Reading a nanobody's fit to the exposed strand of HypA

The target is HypA from an Acidobacteriaceae bacterium, a maturation factor that helps deliver nickel to hydrogenase enzymes. The site poses a mixed chemical problem. A strand running from L107 to E114 offers its backbone for pairing and shows greasy side chains such as F109, V110 and V112, but acids sit among them at E111, D113 and E114. Beside it lie L21, the acid E17 and the base R20. A binder has to cover the greasy part without stranding charge there, and still answer the charges around it.

The binder is a nanobody, numbered here sequentially along the chain. At the start, its CDR2 lies along the target strand: E57 and Y59 pair backbone to backbone with it, while V56 and V58 face its greasy side chains. L33 in CDR1 rests on the target's L21, K64 in the framework forms a salt bridge with the target's E111, and E106 in CDR3 forms one with R20. Every structure here is a model, and whether a substitution helps or hurts binding was judged by computation, not measured at the bench.

Target sequence: MHEVGIANAILEAAQTEVARLAGTRLTRVGVRIGVLSGVDIDALEFALAALRKGTELEKIDVELQKCPRRNRCAKCGCEFETDLYSEPCPSCANEQVQLIGGEELELAFVEVDEA

Starting design: QVQLQESGGGLVQAGGSLRLSCAASGSKLNIYLMGWYRQAPGKQRELVAAIGSNGVEVYANSVKGRFTISRDNAANTVYLQMNSLKPEDTAVYYCNVVASPDDEDEKNYWGQGTQVTVSS

The first design carries one substitution, A50Q, in CDR2. Predicted change in binding: a decrease, so the starting design remains the best so far. A50 only grazes the target's L21, and Q50 does no more. The losses are around it: Y32 no longer rests on R20, L33 lets go of L21, and L47 loses T24. A likely reason is that a longer, polar side chain suits this spot beside a leucine poorly.

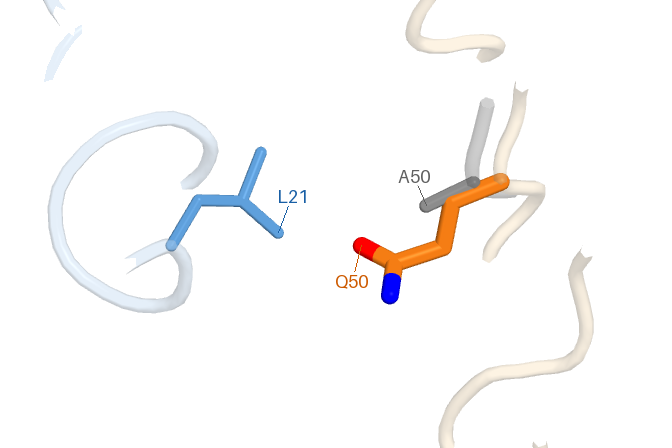
A50Q beside the target's L21, with the old side chain in gray, the new one in orange and the target in blue. Dashes in these pictures mark polar contacts in a single prediction; the text counts only contacts that most of the models share.

Next comes L33E, in CDR1. Predicted affinity for this variant goes down, and the starting design stays in place. L33 sits against the target's L21, a contact between two greasy side chains. With E33, the modelling settles on no reliable placement of the binder. The probable problem is a charged side chain where an oily one was, and having R20 nearby does not appear to make up for it.

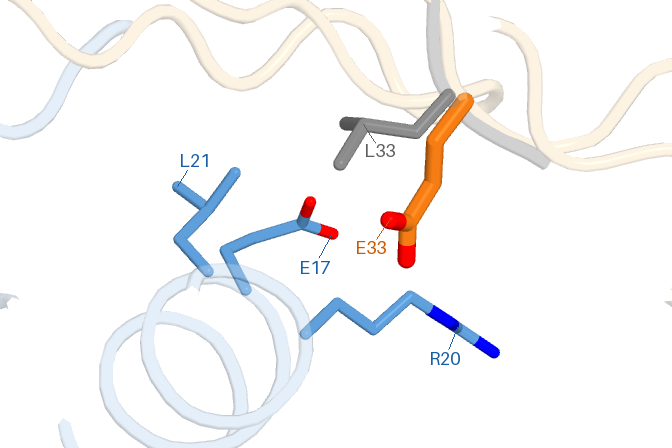
L33E laid onto the earlier design's pose, with the target's E17, R20 and L21.

The third design combines three substitutions: Y32F + L33V in CDR1 and E57D in CDR2. For this binder, the trio is predicted to hinder binding badly, and it is set aside. Before the change, Y32 rests on R20, L33 on L21, and the backbone of E57 pairs with A108 and V110. Afterwards no dependable pose emerges, so none of those contacts can be counted on. Each substitution is small on paper, and the result cannot say which of them does the damage.

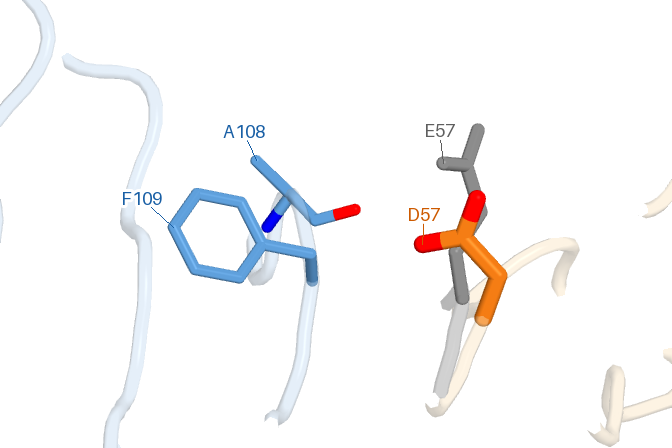
E57D, one of the three substitutions, near the target's A108 and F109.

V58I changes a CDR2 residue that faces the strand. Think of it as a predicted upgrade to binding; it becomes the best design so far, and I58 is carried forward. V58 already touches the target's L21, V110 and V112, and I58 touches the same three. The contact list therefore doesn't separate the two, but isoleucine is slightly larger and greasier, which may let it cover this oily patch more fully.

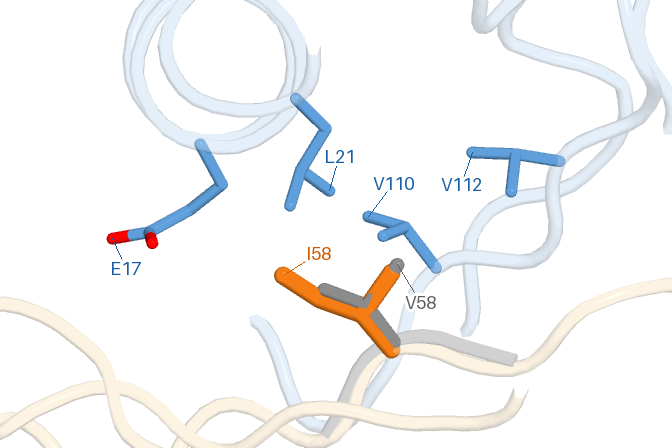
V58I among the target's E17, L21, V110 and V112.

V56F also falls in CDR2, two positions earlier. Predicted change in binding: a large decrease, and the design with I58 is kept. V56 lies against the target's L107. With F56 the model no longer finds a trustworthy arrangement. Phenylalanine is just as greasy as valine but much bulkier, so size is the likelier obstacle.

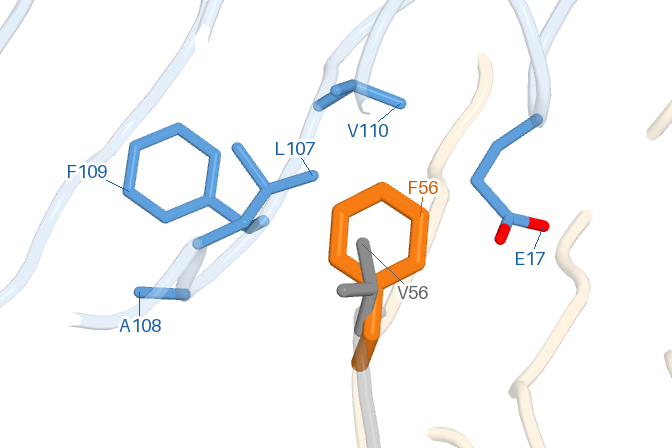
V56F near the target's E17, L107, A108, F109 and V110.

Another CDR2 trio follows: G52E + N54S + Y59W. Predicted affinity for this variant goes down sharply, and the best design so far is unchanged. Beforehand, G52 has no steady contact, N54 hydrogen-bonds to the target's E17, and the backbone of Y59 pairs with V110 and V112. In the new model the binder sits differently: E52 rests on V4, S54 has lost E17, and W59 only brushes N8 and E12. Losing the strand pairing is probably costly, but the three substitutions cannot be told apart.

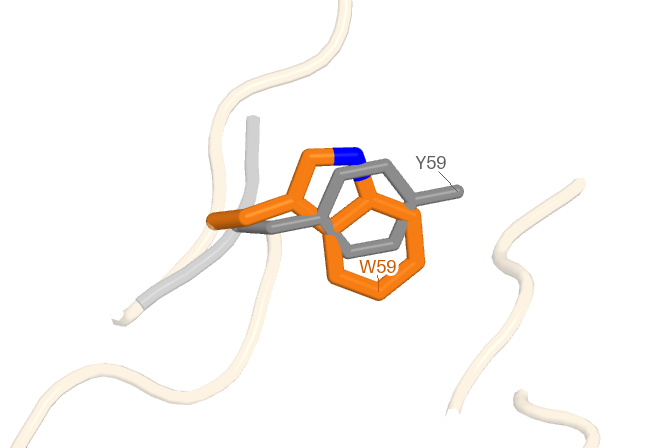
Y59W, with the old binder laid onto the new pose, where no target residue is close enough to be drawn.

L33I returns to CDR1. For this binder, it is predicted to be about neutral, so L33 is retained. Both L33 and I33 lie against the target's R20 and L21. Around them the changes run both ways: the side chain of Y37 gains a hydrogen bond to the backbone of A22 and A50 settles on L21, while N61 loses its packing against D113. Leucine and isoleucine are alike in size and greasiness, which fits the near tie.

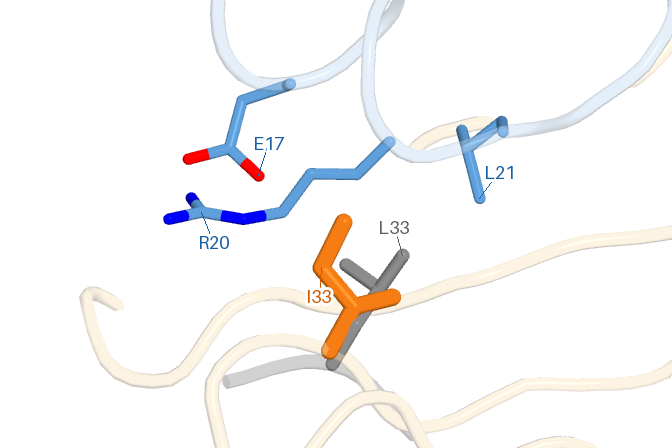
L33I against the target's E17, R20 and L21.

I58D puts an acid at the CDR2 position that now holds isoleucine. Think of it as a severe downgrade to binding, as predicted; I58 stays. I58 touches the target's L21, V110 and V112, all of them greasy. With D58, no convincing pose is found. The natural inference is that a small, charged side chain is a poor partner for such an oily surface.

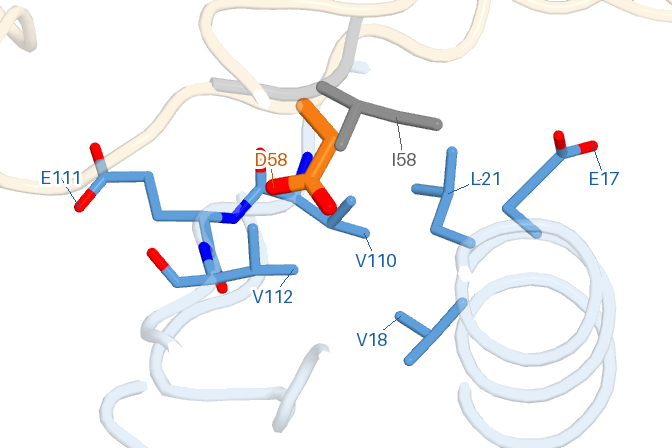
I58D laid onto the earlier design's pose, with the target's E17, V18, L21, V110, E111 and V112.

L33W tries a large aromatic in CDR1. Predicted change in binding: a large decrease, and L33 holds its place. L33 rests on the target's R20 and L21, whereas W33 leaves the model without a placement it can stand behind. Tryptophan is greasy enough for the spot, so its bulk is the more plausible trouble.

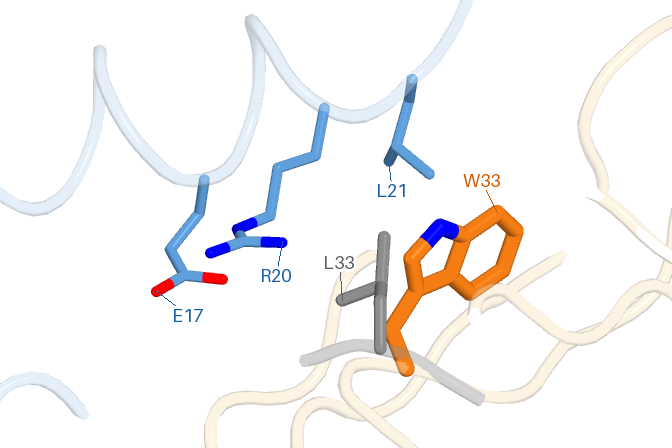
L33W near the target's E17, R20 and L21.

E57L swaps an acid for a greasy residue in the middle of CDR2. Predicted affinity goes up, making this the best design so far, and L57 is carried forward along with I58. The backbone pairing with the target's A108 and V110 is the same before and after, and the side chain of Y37 gains a hydrogen bond to the backbone of A22. With the pairing unchanged, the benefit may come from having a sizeable greasy side chain on this part of the strand in place of a charged one.

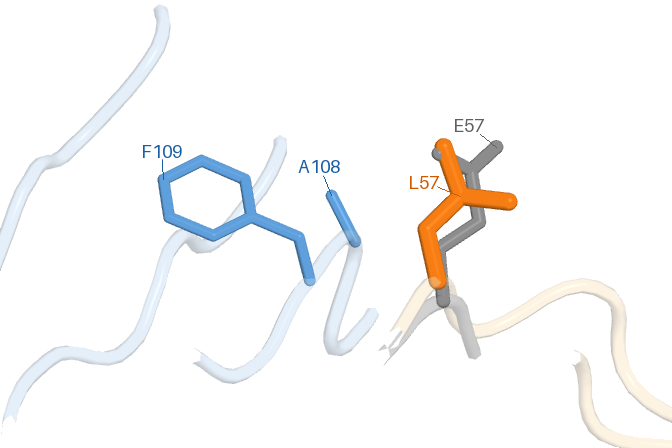
E57L beside the target's A108 and F109.

L57A trims that new side chain. For this binder, it is predicted to hinder binding strongly, and L57 is kept. The backbone of L57 pairs with both A108 and V110 of the target, but that of A57 pairs only with V110. I58 gains contacts with E17 and V112, while Y37 loses its hydrogen bond to A22, and N61 loses both its bond to the backbone of V112 and its packing on D113. Alanine is uncharged too, which suggests that removing the acid is not enough and that side-chain size matters here.

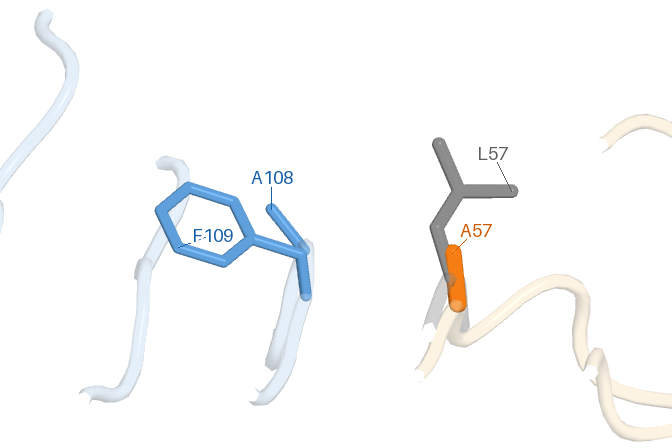
L57A beside the target's A108 and F109.

V56I makes a modest enlargement in CDR2. Think of it as a roughly neutral edit for predicted binding; V56 remains. V56 touches the target's L107 and F109, and I56 adds E17 to those. I58 also picks up V112, but N61 loses its hydrogen bond to the backbone of V112. Isoleucine is only a little larger than valine and just as oily, so a similar result is unsurprising.

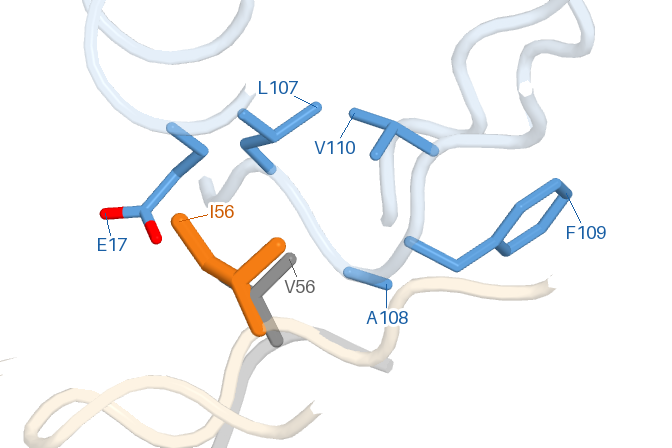
V56I near the target's E17, L107, A108, F109 and V110.

L33Y + G55S + I58T spans CDR1 and CDR2. Predicted change in binding: a large decrease, and the best design so far stands. Y33 keeps R20 and gains a hydrogen bond to the target's E17, but gives up L21. S55 brushes A108 just as G55 did, and T58 still touches L21, V110 and V112. These contacts don't explain so large a drop. All three substitutions add a hydroxyl, but which of them matters is left open.

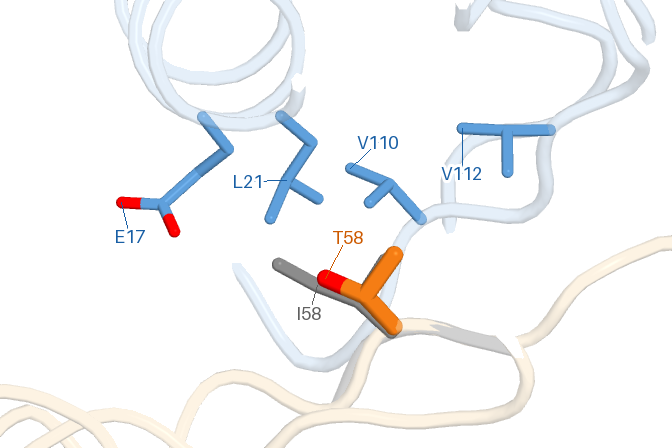
I58T, one of the three substitutions, near the target's E17, L21, V110 and V112.

E106R reverses a charge in CDR3. Predicted affinity goes down steeply, and E106 is retained. E106 packs on the target's R20 and forms a salt bridge with it; R106 has no steady contact. Y32 also loses R20, Y37 its hydrogen bond to A22, and L47 its hold on L21, while V56 gains E17 and N61 gains T27. The simplest reading is that an attraction between opposite charges has become a repulsion between like ones.

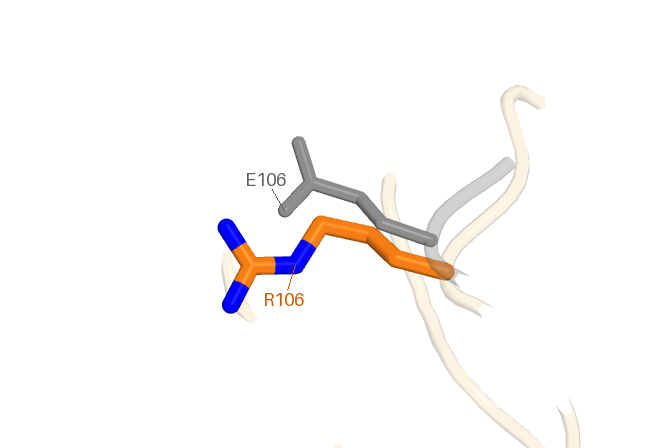
E106R, with the old binder laid onto the new pose, where no target residue is close enough to be drawn.

G52P + N54T + Y59I revisits three CDR2 positions together. For this binder, the trio is predicted to help binding; it becomes the best design so far, and P52, T54 and I59 are all carried forward. P52 now rests on the target's E17, where G52 had no steady contact. T54 hydrogen-bonds to E17, which N54 only grazed. I59 keeps the backbone pairing with V110 and V112. V56 gains E17 and I58 gains V112, though Y32 loses R20, Y37 loses A22 and L47 loses L21. The new contacts with E17 may outweigh those losses, but the gain belongs to the trio, not to any one member.

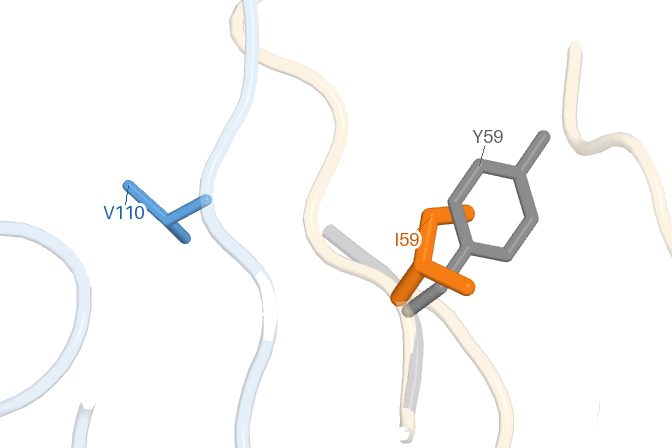
Y59I, one of the three substitutions, beside the target's V110.

Y32K places a base in CDR1. Think of it as close to a neutral edit for predicted binding, so Y32 stays. In the best design so far Y32 has no steady contact with the target, and K32 only skims R20. Little is lost because little was there, and two bases side by side offer no obvious attraction.

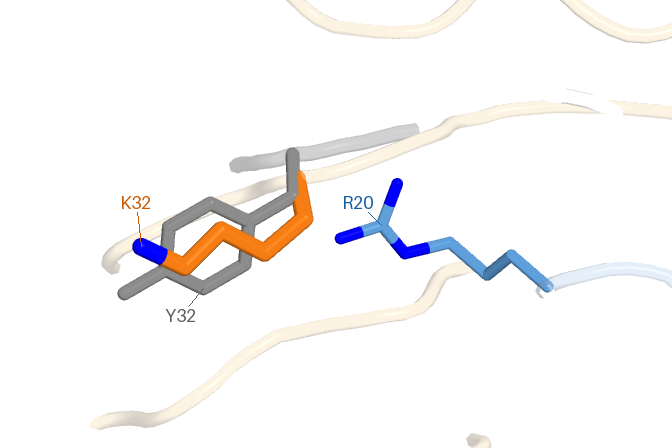
Y32K near the target's R20.

That was the last trial. The overall best is the design with G52P + N54T + E57L + V58I + Y59I, predicted to bind far better than the starting design.

Final design: QVQLQESGGGLVQAGGSLRLSCAASGSKLNIYLMGWYRQAPGKQRELVAAIPSTGVLIIANSVKGRFTISRDNAANTVYLQMNSLKPEDTAVYYCNVVASPDDEDEKNYWGQGTQVTVSS

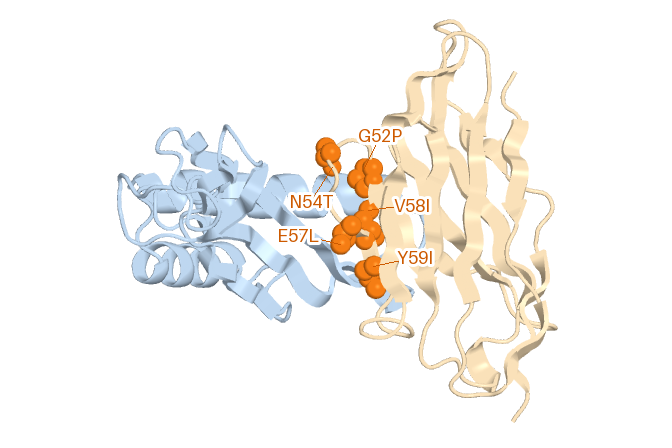
The whole final complex, with the target in pale blue, the binder in pale orange and the side chains that differ from the start as orange spheres.

What does this target want from a binder? The predictions favor a CDR2 that pairs with the strand through its backbone and covers it with greasy side chains of the right size. In the final model, the backbones of L57 and I59 pair with the target's A108, V110 and V112. Position 58 favors isoleucine over valine against L21, V110 and V112, and an acid there is predicted to be very costly; threonine was tried only within a losing trio. Position 57 favors leucine over glutamate, and alanine falls far behind. Position 56 accepts valine or isoleucine near L107 and F109, but not phenylalanine.

At positions 52, 54 and 59, proline, threonine and isoleucine did well together, with P52 and T54 both meeting E17. Glutamate, serine and tryptophan did badly together at the same positions. Neither result ranks the individual residues.

Around this core, K64 suits the target's E111 as an opposite charge, and N61 hydrogen-bonds to T27, D113 and the backbone of V112. Both look worth keeping, though neither was varied. E46 sits near the target's E114, a pairing of like charges that also went untested.

In CDR1, position 33 favors leucine or isoleucine over glutamate or tryptophan, while position 32 tolerates lysine in place of tyrosine. Position 50 favors a small alanine over glutamine. At 106, glutamate is favored over arginine, although its salt bridge with R20 is not among the contacts of the final model. Overall, the predictions advise against acids facing the greasy patch, bulky aromatics at 33 and 56, and too small a side chain at 57.